Q: How does a binder grip a site crowded with lysines, glutamates and an arginine, where only a few side chains, such as tyrosine and isoleucine, offer much nonpolar surface? The target is a VOC domain-containing protein from Chloroflexota, and the binder is a 79-residue minibinder.

The target sequence is: MVTNFAGIIIWTNNFPTLTSFYKKILYKIPYSEKTNFISFKKDSFRLGIGTHSKVHDSNQDPYRIMINLKVSNIYEEAQRFKEMGIIFIRTVEKEHWGGLICTFNDPDNNIIQLLQFPEI

The starting binder is: DDEWEEIEKEQRAFKAFLDSLEEKGLITDAEVDKLLDLFSDMMQRIYRRSRGSPSGPPVSPKALLKLMIKFVEQVLKSK

The two are predicted to dock like this:
Amino acid sequence: MVTNFAGIIIWTNNFPTLTSFYKKILYKIPYSEKTNFISFKKDSFRLGIGTHSKVHDSNQDPYRIMINLKVSNIYEEAQRFKEMGIIFIRTVEKEHWGGLICTFNDPDNNIIQLLQFPEI
Amino acid sequence: DDEWEEIEKEQRAFKAFLDSLEEKGLITDAEVDKLLDLFSDMMQRIYRRSRGSPSGPPVSPKALLKLMIKFVEQVLKSK
């Protein structure tokens, strides 16, 4: 049986740029680093970034998969990202279910969403 | 930029210290990850509060590294 979501892998042809970006937005060094593959870890979930021989271009259809990152203070993180030069597709907005979101692109045109859950 | 480069350097030093403790069985892999998250969180808070200050942050990434190493060593000795 499936017991958990183990993670996702972003395959890229732009490894130095993409890895530098994710270190800065996560504010953390990778959990594992190999010549063409790094991973970040949070609990049991891993975000992999690597080169793949079949990946030659940036994301041409970026709305297929969005990467959701949970944050403790979306206004503080959005401000930090703005100061890094990140251009938001959607600035911080409250969703009908009570959470706060904002969206932007990584250097490969993948969509990243920050998500702050409502306080209970 | 300069902020992340300095933080990355000291995080790598902290991870090297923590990995050595994990190898000895003194802490778990989950504890290594949580302590690195704490380092990141504390540095973000320090830089955010000091933003715009001409003297920079009141606690450098290097100073935080030393404090957190001492903290971990004290916790391990108390067990």
């Amino acid at each position: 049986m499936v017991t958990n979501f183990a993670g996702i892998i972003i395959w890229t042809n732009n490894f130095p740029t993409l890895t530098s970006f994710y270190k800065k937005i996560l504010y953390k060094i990778p959990y594992s680093e190999k010549t063409n593959f790094i991973s970040f870890k949070k609990d049991s979930f891993r975000l992999g970034i690597g080169t793949h021989s079949k990946v030659h271009d940036s994301n041409q259809d970026p709305y297929r998969i969005m990467i959701n990152l949970k944050v403790s203070n979306i206004y503080e993180e959005a401000q930090r990202f703005k100061e890094m030069g990140i251009i938001f597709i959607r600035t911080v907005e409250k969703e009908h279910w009570g959470g706060l979101i904002c969206t932007f692109n990584d250097p490969d045109n993948n969509i990243i969403q920050l998500l702050q859950f409502p306080e209970i | 930029d300069d902020e992340w480069e300095e933080i990355e350097k000291e995080q790598r030093a902290f991870k090297a210290f923590l990995d050595s403790l994990e190898e000895k069985g003194l802490i778990t892999d989950a504890e290594v990850d949580k302590l690195l998250d704490l380092f990141s969180d504390m540095m973000q808070r320090i830089y955010r509060r000091s933003r715009g200050s001409p003297s920079g942050p009141p606690v450098s990434p290097k100073a935080l590294l030393k404090l957190m190493i001492k903290f971990v060593e004290q916790v391990l000795k108390s067990k």

A: It has to cover that nonpolar surface while meeting each charge with a suitable partner, here mostly from its first two helices. All structures and outcomes that follow are computed, and none is measured. Each mutant is built on the baseline, meaning the best design so far, and compared with it.

Q: What happens with Glu8→Gln + Arg48→Asn in the binder?

A: The result is a large predicted loss. Glu8, on the first helix, forms a salt bridge with target Lys23, while Arg48, on the second, pairs with target Glu76 and Glu77. The neutral amides give up those pairings and only graze the surface. Lost charge complementarity is a likely cause, though the share of each change is unknown.

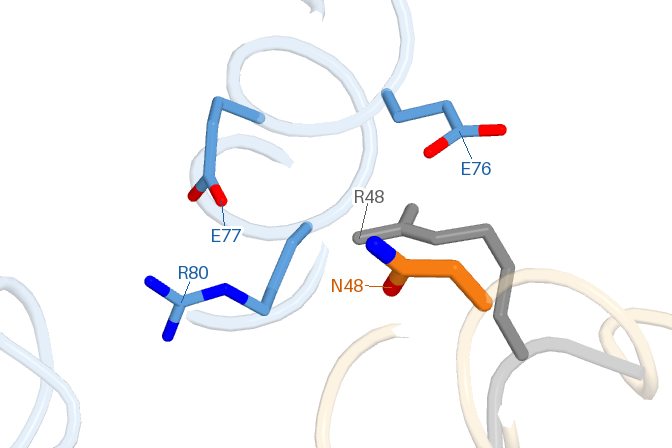
Arg48→Asn is shown with the old side chain in gray, the new one in orange, and target Glu76, Glu77 and Arg80 in blue. The close-ups each come from a single predicted structure, whose polar contacts are dashed; a bond that most other predictions lack is treated as absent in the text.

Q: And Ser40→Ala, on the second helix?

A: The prediction is about level. Serine lies against target Tyr27 and hydrogen-bonds to its backbone. Alanine, lacking the hydroxyl, rests on target Lys28 instead, and binder Asp33 loses its salt bridge to that lysine. The serine's hydrogen bond seems dispensable, but the baseline keeps Ser40.

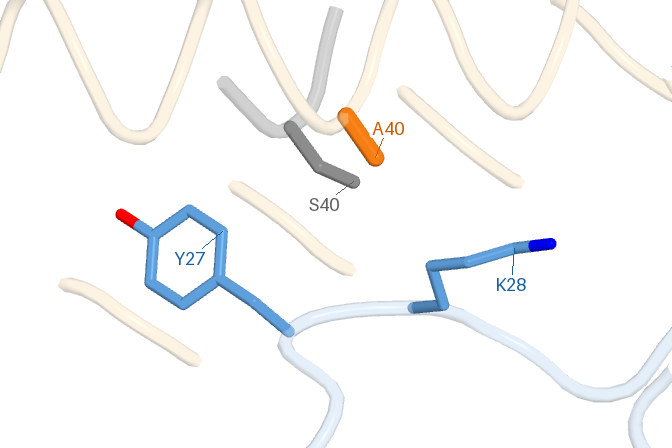
Ser40→Ala is shown beside target Tyr27 and Lys28.

Q: How does Glu8→Met fare?

A: It is predicted to bind much more weakly. Methionine settles against target Lys28 and Ile29 but cannot replace the salt bridge to Lys23. Binder Glu3 also loses its hydrogen bond to target Tyr27, and binder Trp4 and Asp33 lose contacts with target Lys28. Nonpolar contact appears to be a poor substitute for this carboxylate.

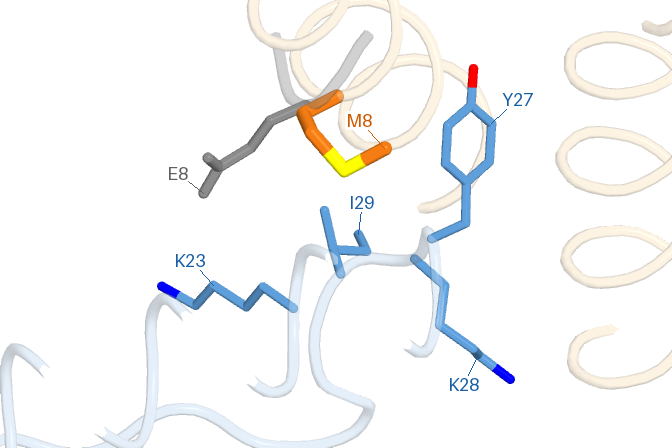
Glu8→Met appears among target Lys23, Tyr27, Lys28 and Ile29.

Q: What about its neighbor, Ile7→Val?

A: That gives a predicted gain, and Val7 enters the baseline. Both side chains sit against target Tyr27, with valine a carbon smaller. Elsewhere, binder Gln44 picks up a hydrogen bond to target Arg80. The smaller group may let the helices settle better around the ring, although the contacts at position 7 do not themselves explain the gain.

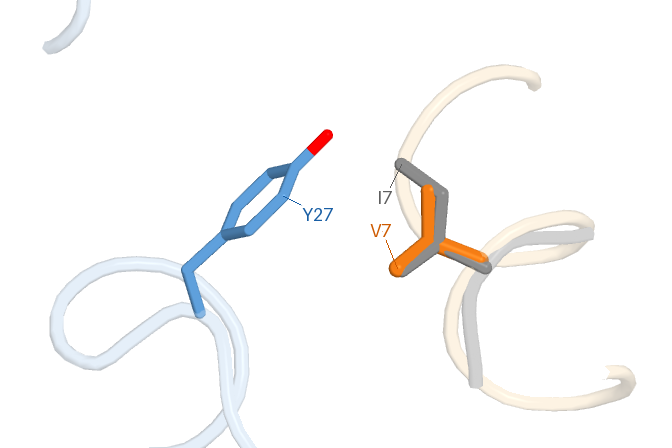
Ile7→Val is drawn next to target Tyr27.

Q: What does Val7→Ala + Glu8→Met do?

A: The calculation strongly disfavors it. Alanine still touches target Tyr27, and methionine spreads over target Tyr27, Lys28 and Ile29, but the salt bridge to Lys23 disappears, as does binder Glu3's hydrogen bond to the tyrosine. Since methionine alone brings a large predicted loss in the starting design, this mutant says little about alanine.

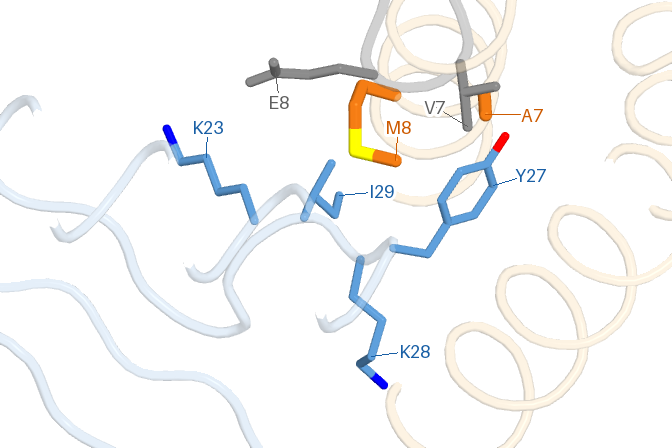
Val7→Ala + Glu8→Met is shown with target Lys23, Tyr27, Lys28 and Ile29.

Q: And Lys15→Ile + Arg48→Tyr?

A: This mutant comes out far behind in the prediction. In the baseline, Lys15 on the first helix leans on target Ile29, and Arg48 pairs with target Glu76. The mutant cannot be placed reliably on the target, so its contacts are unknown. Removing a positive charge beside the glutamates may contribute, but neither change is isolated.

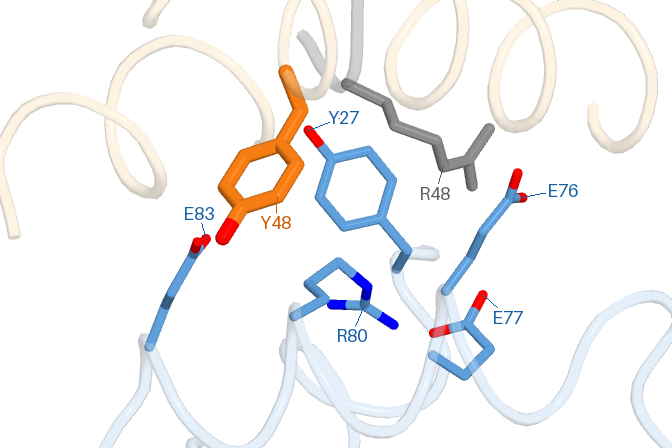
Arg48→Tyr is laid onto the baseline's pose, near target Tyr27, Glu76, Glu77, Arg80 and Glu83.

Q: How about Gln44→Tyr + Ile46→Val, both on the second helix?

A: The calculation finds little difference, so neither is kept. Tyrosine retains glutamine's contact with target Tyr27, extends across Glu76, Glu77 and Arg80, and hydrogen-bonds to Glu77 in place of Arg80. Position 46 has no consistent contact with the target either way. Meanwhile, binder Asp29 loses its salt bridge to target Lys41, and binder Arg48 comes near the like charge of target Arg80. These effects may offset the ring's broader coverage.

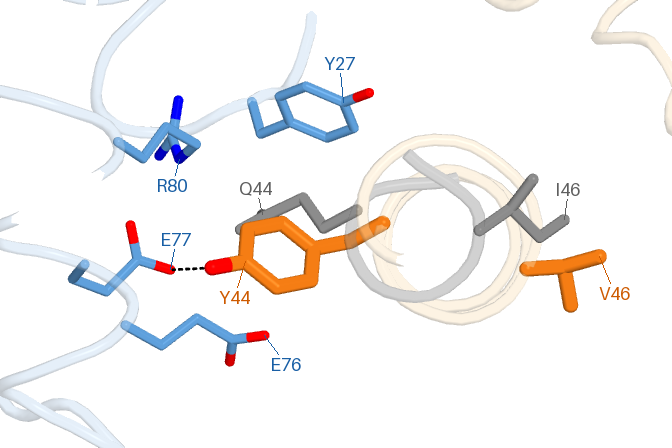
Gln44→Tyr + Ile46→Val appears with target Tyr27, Glu76, Glu77 and Arg80.

Q: What comes of Arg48→Lys?

A: It is predicted to bind more weakly. Like arginine, lysine lies against target Glu76 and forms a salt bridge with it, so the contacts leave the loss unexplained. Possibly arginine's longer reach and flat guanidinium group suit this surface better than a compact ammonium group.

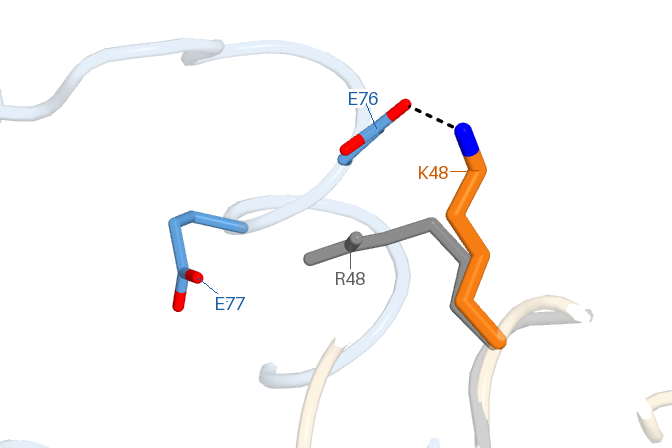
Arg48→Lys is drawn beside target Glu76 and Glu77.

Q: And Glu8→Val + Gln11→Asn, on the first helix?

A: Together they bring a large predicted loss. In the baseline, Glu8 pairs with target Lys23, while Gln11 touches target Lys28 and Ile29 and hydrogen-bonds to the latter's backbone. The mutant's placement is too uncertain to read contacts from. Valine cannot make a salt bridge and asparagine may fall short of the backbone, but their effects cannot be separated.

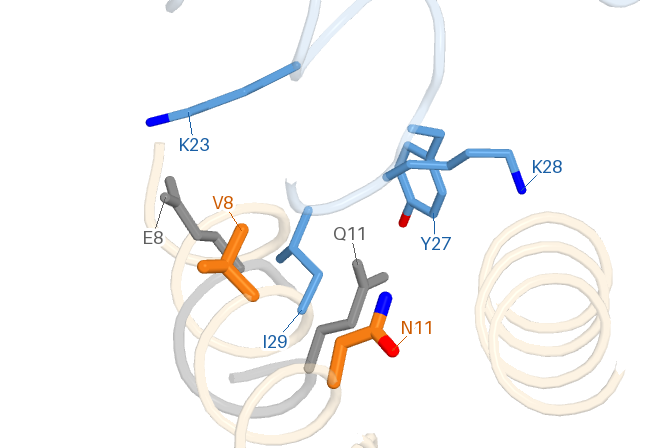
Glu8→Val + Gln11→Asn is shown with target Lys23, Tyr27, Lys28 and Ile29.

Q: What is the effect of Asp29→Glu?

A: The prediction is essentially unchanged, and Asp29 stays. From the second helix, either acid lies against target Tyr31 and hydrogen-bonds to it. The longer glutamate gives up the salt bridge to target Lys41, which suggests that this pairing contributes little.

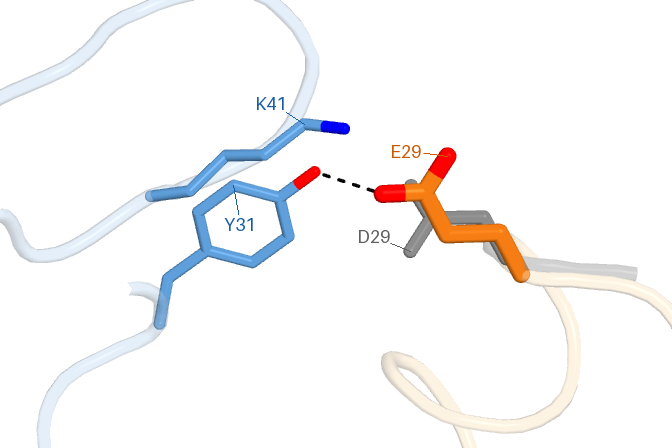
Asp29→Glu appears beside target Tyr31 and Lys41.

Q: How does Arg12→Tyr + Gln44→Tyr compare?

A: It comes out ahead in the prediction, and both tyrosines join Val7 in the baseline. Arg12, on the first helix, pairs with target Glu33 but also holds a positive charge near target Lys23. Tyr12 removes that likely repulsion and hydrogen-bonds to both, as a hydroxyl can donate and accept, while resting on target Ile29 and Glu33.

Tyr44 again covers target Tyr27, Glu76, Glu77 and Arg80, with a hydrogen bond to Glu77. Binder Arg48 loses its salt bridge to target Glu76 and now also lies against Arg80. The level outcome of the earlier Tyr44 mutant points toward Tyr12, but that mutant also carries Val46, so the credit remains with the pair.

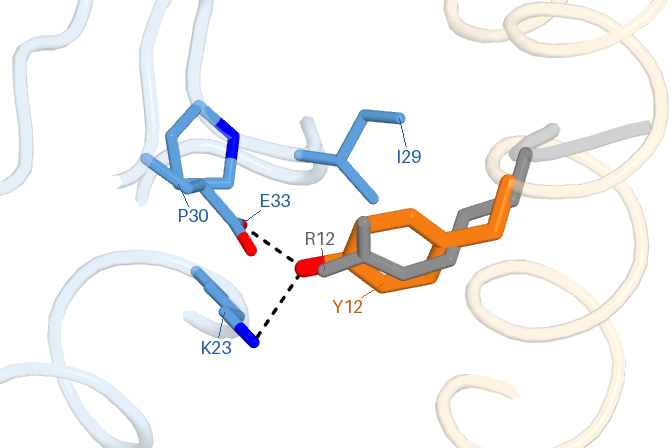
Arg12→Tyr is shown among target Lys23, Ile29, Pro30 and Glu33.

Q: What about Trp4→Phe, near the start of the first helix?

A: The calculation disfavors it. Tryptophan spans target Lys23, Lys24, Tyr27 and Lys28, whereas phenylalanine no longer reaches Lys28. Binder Asp29 also loses its pairing with target Lys41. Lysines offer nonpolar carbon chains beneath their charges, and the larger indole probably covers them better.

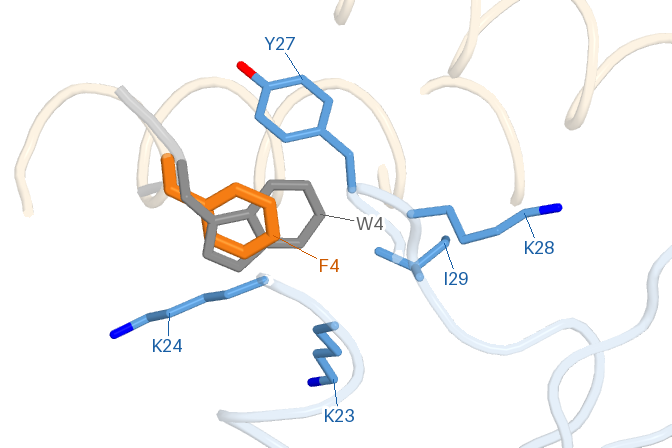
Trp4→Phe is drawn with target Lys23, Lys24, Tyr27, Lys28 and Ile29.

Q: And Ala30→Glu, on the second helix?

A: It roughly ties with the baseline in the prediction and is not adopted. Neither side chain keeps in contact with the target. Neighboring binder Asp29 loses its salt bridge to target Lys41, again with no evident cost.

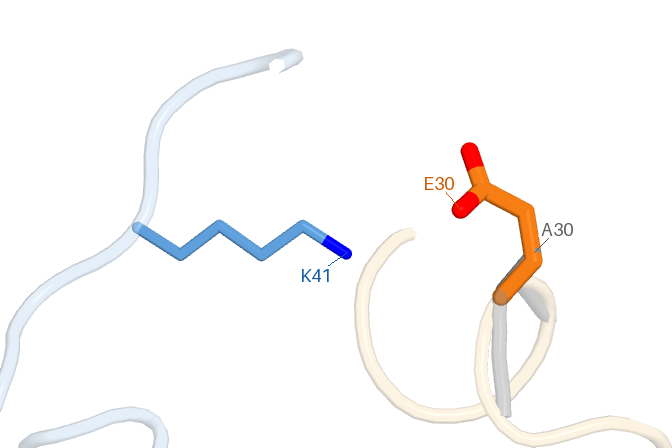
Ala30→Glu is shown with target Lys41.

Q: What happens with Glu8→Asp?

A: This mutant is predicted to bind far more weakly. Aspartate keeps the salt bridge to target Lys23, but binder Gln11 loses its hydrogen bond to the backbone of target Tyr27. Perhaps the shorter acid reaches the lysine only by shifting the helix. Taken with the glutamine, methionine and valine mutants, this suggests that position 8 needs both glutamate's charge and its length.

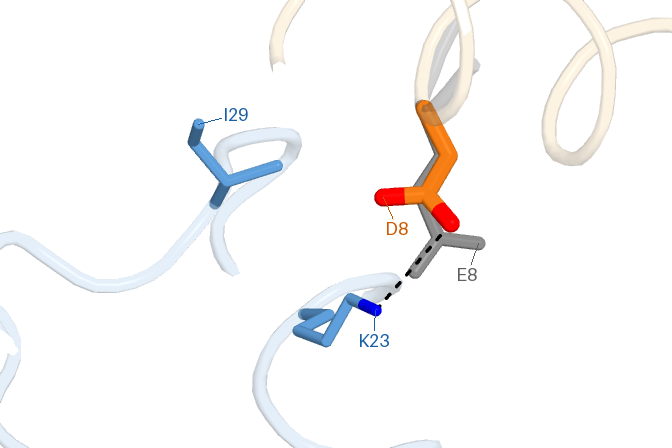
Glu8→Asp appears next to target Lys23 and Ile29.

Q: How does Tyr12→Lys turn out?

A: It gives a predicted loss. Lysine still touches target Ile29, but it drops the hydrogen bonds to target Lys23 and Glu33 and, like the original arginine, puts a positive charge near Lys23. Binder Gln11's bond to the target Tyr27 backbone goes too. A neutral hydrogen-bonding ring seems to suit the space between these opposite charges better than either cation.

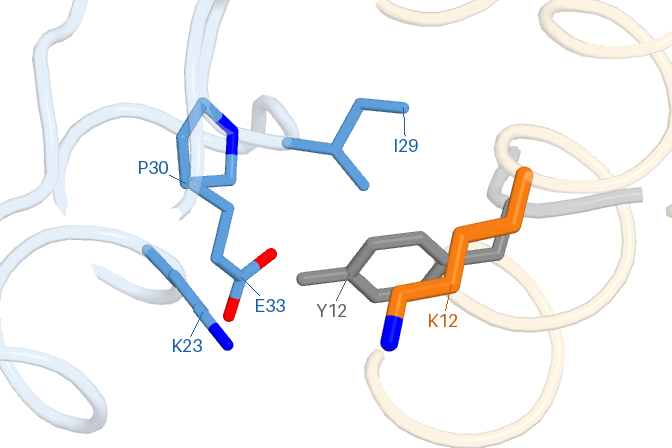
Tyr12→Lys is drawn among target Lys23, Ile29, Pro30 and Glu33.

Q: What does Arg48→Lys do now that the binder has Tyr44?

A: It falls behind in the prediction here as well. Lysine forms a salt bridge to target Glu76, which arginine lacks in this baseline, but gives up the contact with target Arg80. Binder Tyr44 also comes off target Glu76, and binder Asp29 loses its pairing with target Lys41. Guanidinium groups can stack despite their like charges, so arginine's shape may matter more than a salt bridge here.

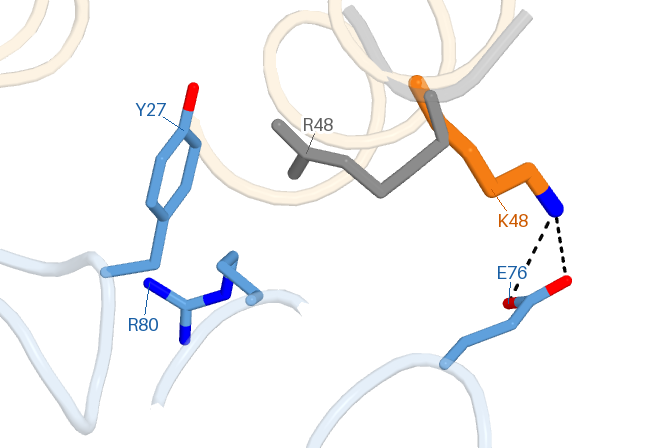
Arg48→Lys is shown with target Tyr27, Glu76 and Arg80.

Q: And Val7→Thr?

A: It is strongly disfavored by the calculation. Threonine, similar to valine in shape, still lies against target Tyr27 and adds a hydrogen bond to it. However, binder Glu3 loses its bond to that tyrosine, and binder Gln11 and Ser40 lose theirs to its backbone. A new salt bridge from binder Arg48 to target Glu83 does not compensate. The hydroxyl appears to disturb the arrangement around Tyr27.

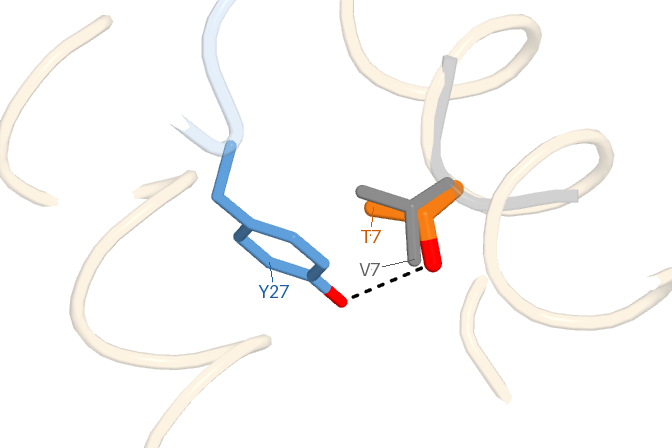
Val7→Thr appears beside target Tyr27.

Q: Which design is best overall?

A: The one carrying Ile7→Val + Arg12→Tyr + Gln44→Tyr. It is predicted to bind much more tightly than the start, and its interface is modelled with confidence.

Its sequence is: DDEWEEVEKEQYAFKAFLDSLEEKGLITDAEVDKLLDLFSDMMYRIYRRSRGSPSGPPVSPKALLKLMIKFVEQVLKSK

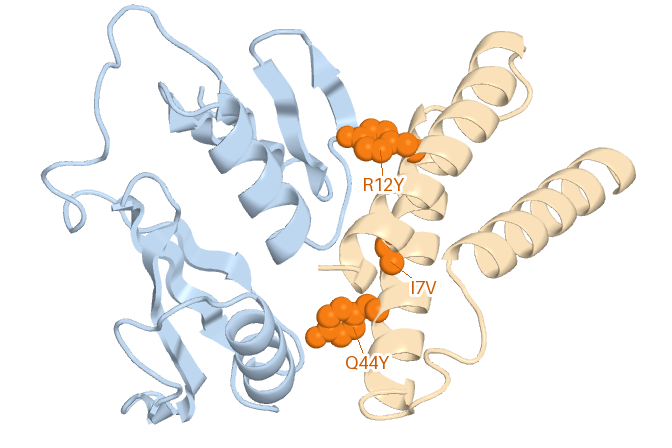
The whole final complex shows the target in pale blue and the binder in pale orange, with side chains that differ from the start as orange spheres.

Q: So what does this target want from a binder?

A: The predictions favor a close fit around target Tyr27 and Lys23. On the binder's first helix, that means a broad tryptophan at 4, a small nonpolar valine at 7, a full-length glutamate at 8, and a tyrosine at 12 linking target Lys23 and Glu33. Binder Glu3, Gln11 and Ser40 supply hydrogen bonds around target Tyr27. On the second helix, the favored design sets Tyr44 and Arg48 against the target's Glu76 to Arg80 stretch, while positions 29, 30 and 40 tolerate the changes tried.

The predictions argue against shortening or neutralizing the binder's acid at 8, adding a hydroxyl at 7, shrinking the ring at 4, placing a positive charge at 12, or treating lysine as a substitute for arginine at 48.